Target, human SPEG neighbor protein: MSKAAPAKKPVAVAPAPGCTLDINDPQVQSAAIRIQASYRGHRSRKELREKGPPRVLEPLKDVVLIEGSAAKLTCRISAFPDPFIRWSKDGKELRDGPKYRYVFEDPDVVALVVRDGELADLGQYSINVTNPFGQCSDSARILVEVPTKIQKGPDNTKARKGTTVTLTAEILGEPAPDVGWTKDGEDIEEDDRVFFEIGSTTTTLTIRRATPQDSGKYEVYVENSLGMDQSFARVDVA

Starting binder: QLPEPLRRLRDAGRLSQVEIHLYFERRWAELRARAPSMSRPERAAERAEIRSEREVAVAELAELQQ

Predicted starting complex, target first:
């Protein structure tokens, strides 16, 4: 155990299904990283020696996680004897490691760092704090921000006169992006023959009964409050 | 510079990344609802303004946290 020691290991409690976990078992307690007194000073040792169930002193708050960045959920707890800590996302336990890092700073502060943010990290995160006298929990949401991107643009297309042409793009973004299509730099005027649809992960432009006048340079563009992207495809109708 | 609702949060000590996110998503949704009745230059100008204001709000939050 070190002082302002940044090397404190996380406290993890992961009882197996069908397992009777005795939290007072010395091996169970020794298998977990315990919060210990630090040279930074707890509340008086008398206060920290108040045996009882854990309490949340400062609750978790929602945080924003930007794609590719990290976010930190932090709370303050009071727990004596030293507690076991379990973090979960949408009810599933999170393991300490490269993606999720358990963080302990002074016995009062417990946090989870979520690294390399991605859309799948959106959700509700919970902490469970357990000692021999009881348990407490808290939760908060991670909101994810993803600048919009076209993952796969439409392909160049050659078509015969009178056939149906479709151009499809795979898109992403959080929040869901606005989508537009242009031909030769002009926004597409939709009608029953030429129209586009916007799905959750795709957008598709449809040209029914194509004519040579439908030939040209087509663009799909996407935009959300965090960014924009575009992709081009040529259509040749003969 | 900082939009009025966010200034109120700042002055109350409650400005956060979450509040900035929620405010600008509301602004973007309102713009999306008006977009069919707007010209292309008007839409582009308002979109650019929202992104610029968001950058300012993020910068102001970073200053408060130093």
């Amino acid at each position: 155990m070190s002082k302002a020691a940044p090397a404190k290991k996380p406290v993890a409690v992961a009882p197996a299904p069908g397992c009777t976990l005795d939290i007072n078992d010395p091996q169970v307690q020794s298998a977990a990283i315990r919060i210990q007194a630090s040279y930074r000073g707890h509340r008086s040792r008398k206060e920290l020696r108040e045996k009882g169930p854990p309490r949340v002193l400062e609750p978790l708050k929602d945080v924003v996680l930007i794609e590719g960045s990290a976010a930190k959920l932090t709370c303050r707890i009071s727990a004596f004897p030293d507690p076991f800590i379990r973090w979960s996302k949408d009810g599933k336990e999170l393991r300490d490691g490269p993606k999720y890092r358990y963080v302990f700073e002074d016995p009062d502060v417990v946090a989870l760092v979520v690294r390399d943010g991605e859309l799948a990290d959106l959700g509700q995160y919970s902490i469970n704090v357990t000692n021999p006298f009881g348990q407490c929990s808290d939760s908060a949401r991670i909101l994810v921000e993803v600048p919009t991107k076209i993952q796969k643009g439409p392909d160049n297309t050659k078509a015969r006169k009178g056939t149906t042409v479709t151009l499809t793009a795979e898109i992403l973004g959080e929040p869901a992006p606005d989508v537009g299509w242009t031909k030769d730099g002009e926004d597409i005027e939709e009608d029953d023959r030429v129209f586009f649809e916007i799905g959750s992960t795709t957008t598709t432009l449809t040209i029914r009964r194509a004519t040579p006048q439908d030939s040209g340079k087509y663009e799909v563009y996407v935009e959300n409050s965090l960014g924009m992207d575009q992709s081009f495809a040529r259509v040749d109708v003969a | 510079q900082l939009p009025e609702p966010l200034r109120r949060l700042r002055d109350a000590g409650r400005l956060s990344q979450v509040e900035i996110h929620l405010y600008f998503e509301r602004r973007w949704a309102e713009l999306r609802a008006r977009a069919p009745s707007m010209s292309r230059p008007e839409r582009a100008a308002e979109r650019a303004e929202i992104r610029s204001e968001r950058e300012v709000a993020v910068a102001e939050l970073a200053e408060l946290q130093q």

All structures and effects described here are computed predictions of the binding interface, not measurements.

## Round 1

What happens when the binder changes V to E at position 18, H to R at 21 and W to L at 28, all in helix 2? V18 touches target D62, V63 and L143; H21 meets target L143 and E145; W28 contacts target D178 and E223 through S225.

Result: Computed binding goes down sharply, so the starting design remains the current lead. No reliable pose emerges; lost packing is a possible cause.

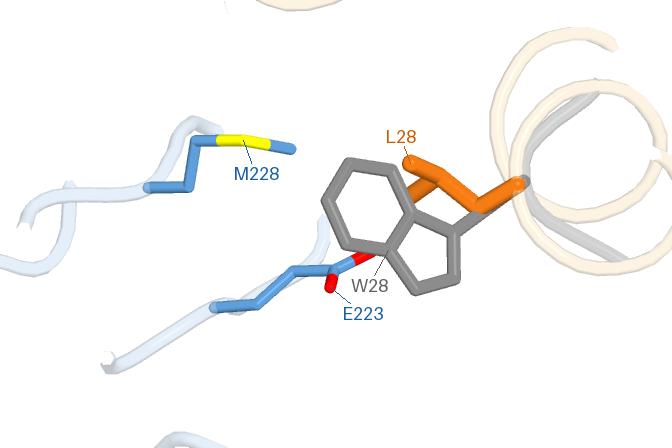
W to L at position 28, old binder overlaid on the new pose, with the old side chain gray, the new orange, and target E223 and M228 blue. Dashes in these pictures mark polar contacts in a single prediction; a bond that most other predictions lack is treated as absent in the text.

## Round 2

What about H to E at position 21 with R to Y at 40, in helix 3? H21 hydrogen-bonds to target E145, while R40 salt-bridges target D187 and bonds to the G185 backbone.

Result: Computed binding goes far down, and the binder's placement is uncertain. Glutamate at 21 may repel target E145.

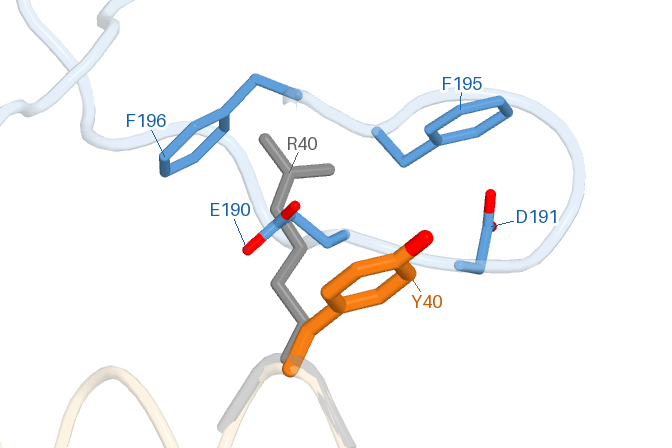
R to Y at position 40, old binder overlaid on the new pose, with target E190, D191, F195 and F196.

## Round 3

How does helix 3 take R to K at position 40 and E to Q at 53? R40 contacts target G185 and D187; E53 has no steady partner on the target.

Result: Computed binding goes up, making this the current lead. K40 keeps the D187 salt bridge but loses the G185 bond, and binder R43 loses its own bridge to D187. These contacts do not explain the gain.

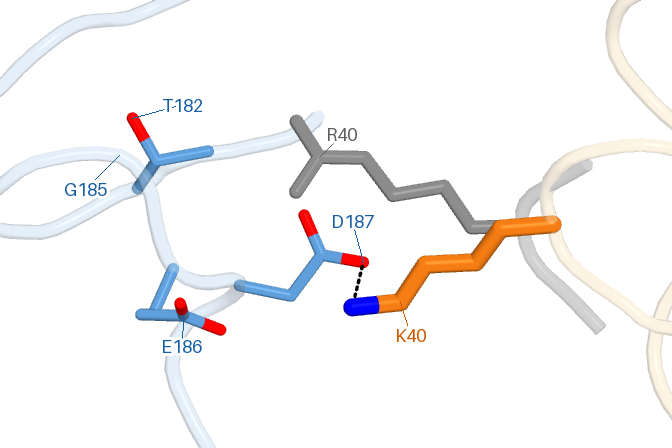
R to K at position 40, with target G185 and D187.

## Round 4

What follows from V to Y at position 18, K to H at 40 and R to H at 51? V18 touches target D62 and V63, and K40 pairs with target D187. R51, in helix 3, bridges target E223 and lies along S225 through G227.

Result: Computed binding goes down steeply, without a dependable pose. Tyrosine may crowd its site, and mostly neutral histidines would replace salt bridges poorly.

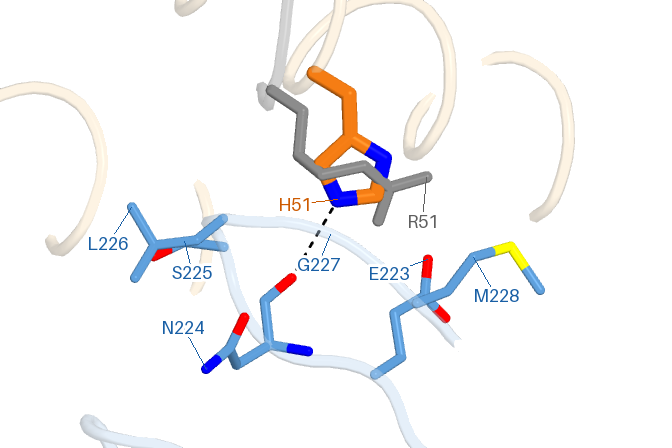
R to H at position 51, with target E223 through M228.

## Round 5

What do L to F at position 15, L to R at 22 and R to K at 32 do? Loop residue L15 and helix 2 residue L22 lack steady target contacts; R32, also in helix 2, bridges target D178.

Result: Computed binding goes up, and all three mutations carry forward. R22 gains a salt bridge to target D62, K32 both bridges and rests against D178, and F15 stays unengaged. The added charge pair plausibly helps, though its effect is not isolated.

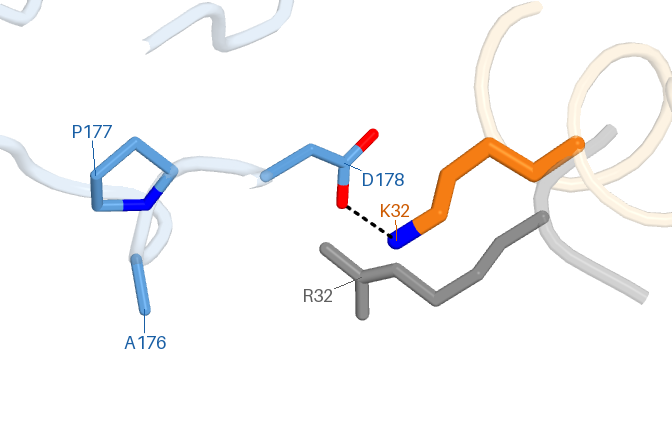
R to K at position 32, with target A176, P177 and D178.

## Round 6

How about L to A at position 9, A to D at 29 and R to K at 47? L9 in helix 1 and A29 in helix 2 make no lasting target contact. R47, in helix 3, bridges target D178 and E223.

Result: This becomes the current lead, as computed binding goes up. K47 holds only E223, while A9 and D29 remain unengaged. Binder R51 trades some packing for hydrogen bonds to the target backbone at S225 and G227, and binder R54 loses its bond to S225. The shorter lysine may let R51 settle differently.

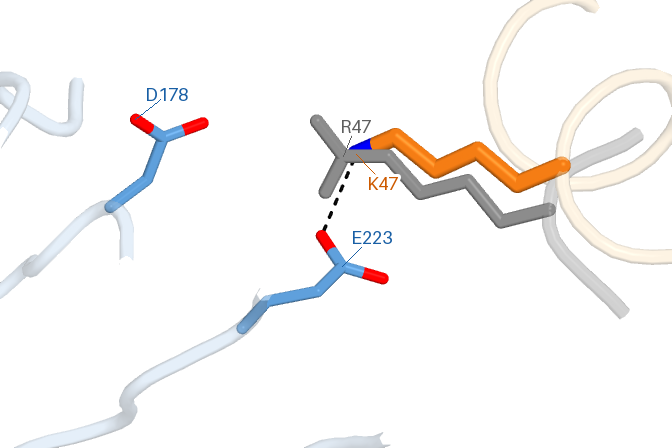
R to K at position 47, with target D178 and E223.

## Round 7

What comes of E to N at position 25 and R to H at 51? E25, in helix 2, touches target P175 and hydrogen-bonds to S225. R51 grips target E223 and the backbone of N224, S225 and G227.

Result: Computed binding goes down heavily, leaving the pose uncertain. Both replacements may be too short to preserve those bonds.

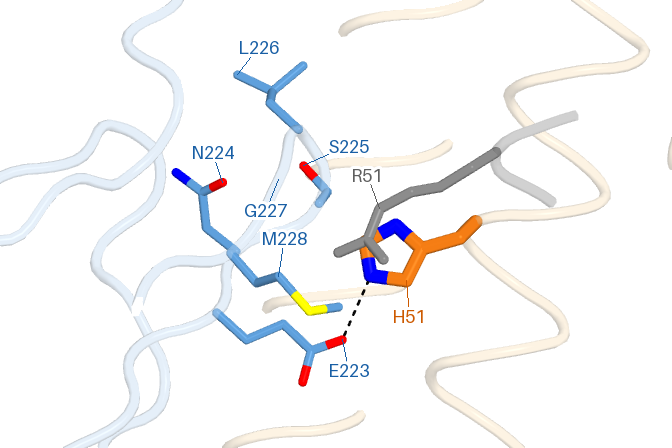
R to H at position 51, with target E223 through M228.

## Round 8

What is the effect of R to E at position 14, K to R at 32 and E to L at 55? K32 bridges and presses against target D178. Neither loop residue R14 nor helix 3 residue E55 steadily touches the target.

Result: Computed binding goes down. R32 keeps the bridge without the packing. Binder R51 loses its backbone bond to target S225 but leans on E223, while binder R54 bonds to S225 again. The losses may outweigh the gains.

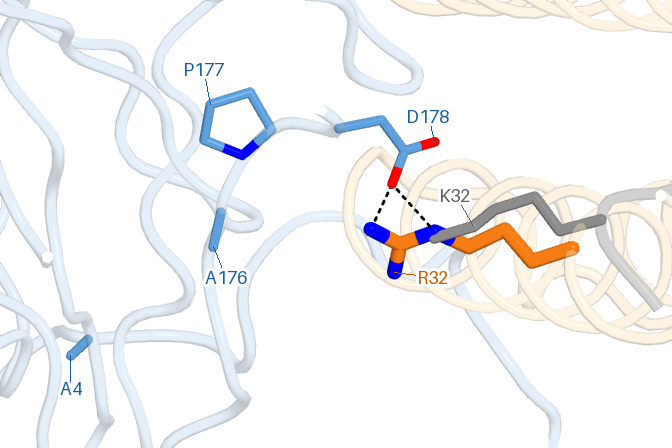
K to R at position 32, with target A176, P177 and D178.

## Round 9

How do H to R at position 21, R to E at 22 and E to Q at 55 play out? H21 sits against target V64, L143 and E145; R22 bridges target D62; E55 has no steady partner.

Result: Computed binding goes down sharply. R21 bridges E145 but leaves L143, and E22 loses the D62 bridge. Binder V18 releases target V63, and binder E25 leaves target P175, ending up near the like-charged E145. The new bridge apparently cannot offset this disruption.

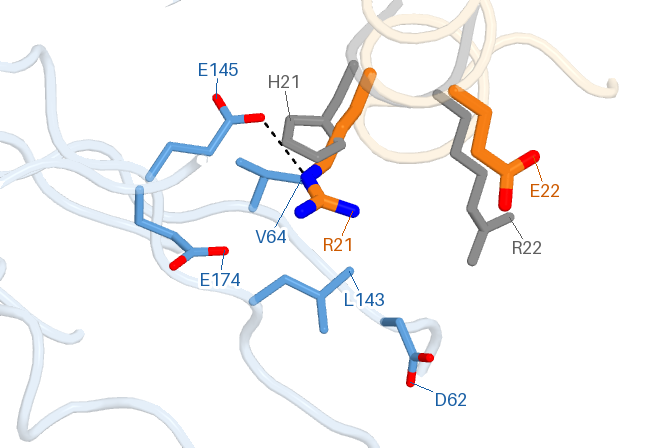
H to R at position 21 and R to E at 22, with target D62, V64, L143 and E145.

## Round 10

What if the binder changes K to R at positions 32, 40 and 47? K32 pairs with target D178 and K47 with target E223, while K40 now only grazes target D187.

Result: Computed binding goes down. New salt bridges join binder R40, R43 and R47 to target E219, D187 and D178, respectively, but binder R51 loses its bonds to the target backbone. Those bonds may matter more than extra charge pairs.

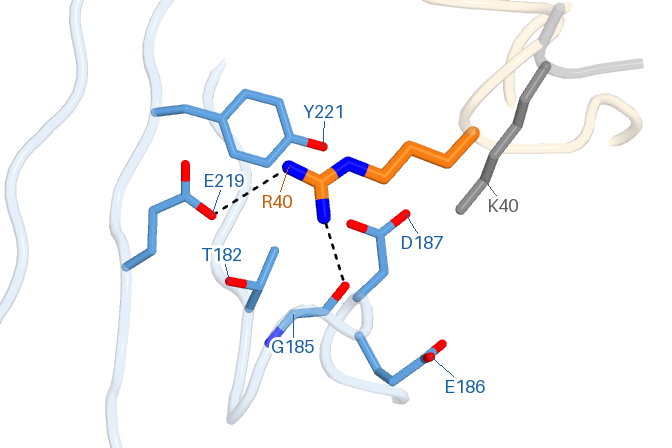
K to R at position 40, with target G185, D187 and E219.

## Round 11

Where do H to I at position 21, W to L at 28 and R to Y at 51 lead? H21 bonds to target E145, W28 covers target E223 through S225, and R51 holds target E223 and the nearby backbone.

Result: Computed binding goes far down, with no trustworthy placement. Lost hydrogen bonds, charge and aromatic surface could all contribute.

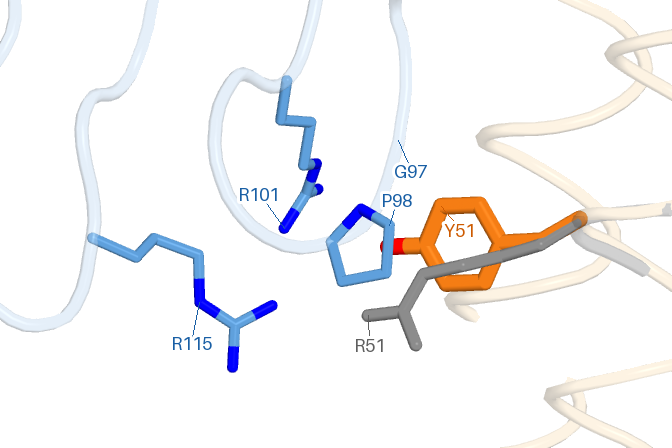
R to Y at position 51, old binder overlaid on the new pose, with target P98, R101 and R115.

## Round 12

What happens with H to R at position 21, K to R at 32 and K to F at 47? H21 contacts target V64, L143 and E145; the lysines bridge target D178 and E223.

Result: Computed binding goes down steeply, and the pose is unresolved. Phenylalanine cannot form a salt bridge, and arginine may fit position 21 poorly.

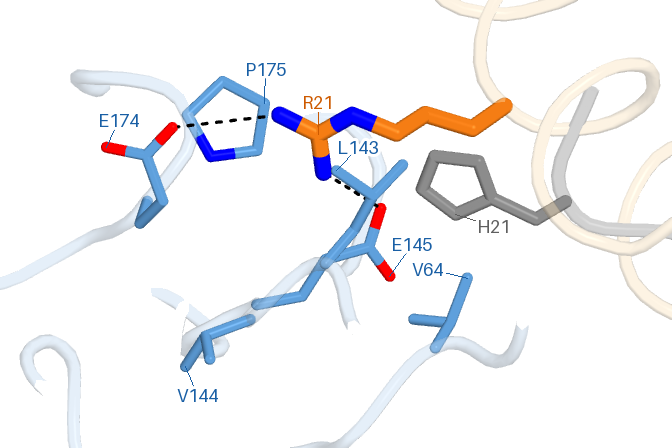
H to R at position 21, with target V64, L143 and E145.

## Round 13

What about V to A at position 18, D to E at 29 and A to I at 45, the last in helix 3? Only V18 steadily touches the target, at D62, V63 and L143.

Result: Computed binding goes down by a wide margin, with no reliable pose. Alanine may underfill this largely hydrophobic patch, though the other mutations could contribute.

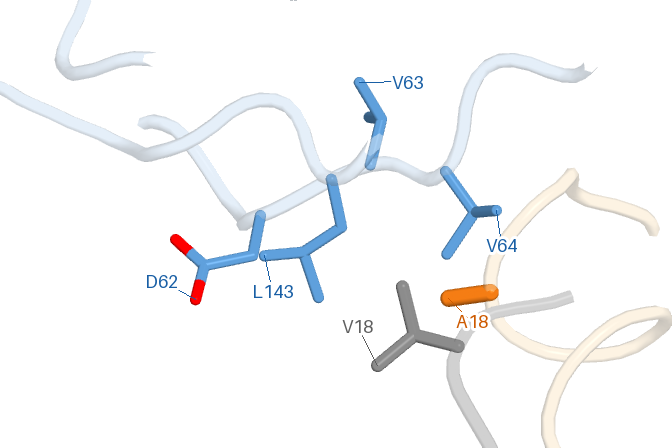
V to A at position 18, with target D62, V63 and L143.

## Round 14

How do H to S at position 21, W to T at 28 and K to N at 32 fare? H21 rests on target V64, L143 and E145, W28 on target E223 through S225, and K32 on target D178.

Result: Computed binding goes down sharply, and the binder docks differently. S21 touches target F104, while T28 and N32 find no steady partners. These smaller side chains probably cannot hold the original site.

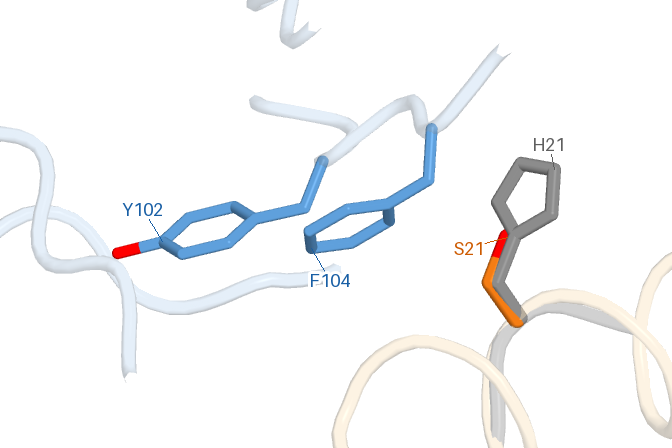
H to S at position 21, old binder overlaid on the new pose, with target Y102 and F104.

## What does this target want?

The best design comes from round 6 and carries the mutations of rounds 3, 5 and 6, with computed binding far above the start.

Final binder: QLPEPLRRARDAGRFSQVEIHRYFERRWDELKARAPSMSKPERAAEKAEIRSQREVAVAELAELQQ

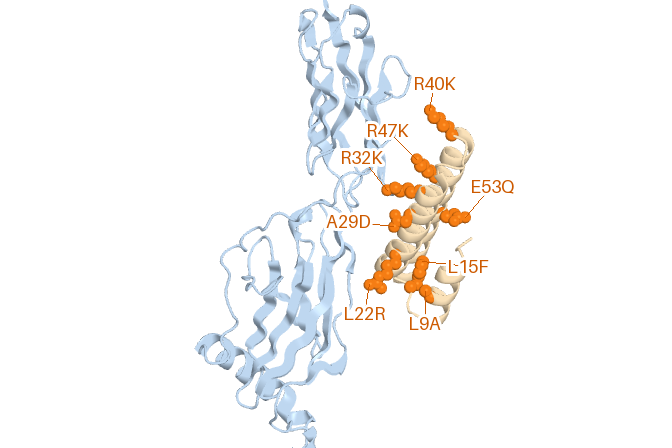
The final complex, target pale blue and binder pale orange, with side chains that differ from the start as orange spheres.

The predictions favor close packing along binder helix 2: a compact hydrophobic V18 against target V63 and L143, an H21 ring that both packs and hydrogen-bonds at target E145, an E25 that reaches target S225, and a broad aromatic W28 over target E223 through S225.

They also favor positive side chains facing the target's acids. Binder R22, K32, K47 and R54 pair with target D62, D178, E223 and E145, respectively, while binder R51 holds target E223 and the adjoining backbone. Taken together, lysines at 32, 40 and 47 fare better than arginines.

The predictions disfavor replacing binder V18, H21, W28 or R51, or gaining salt bridges at the expense of packing and backbone bonds. Because every round combines mutations, each position's individual role remains an inference.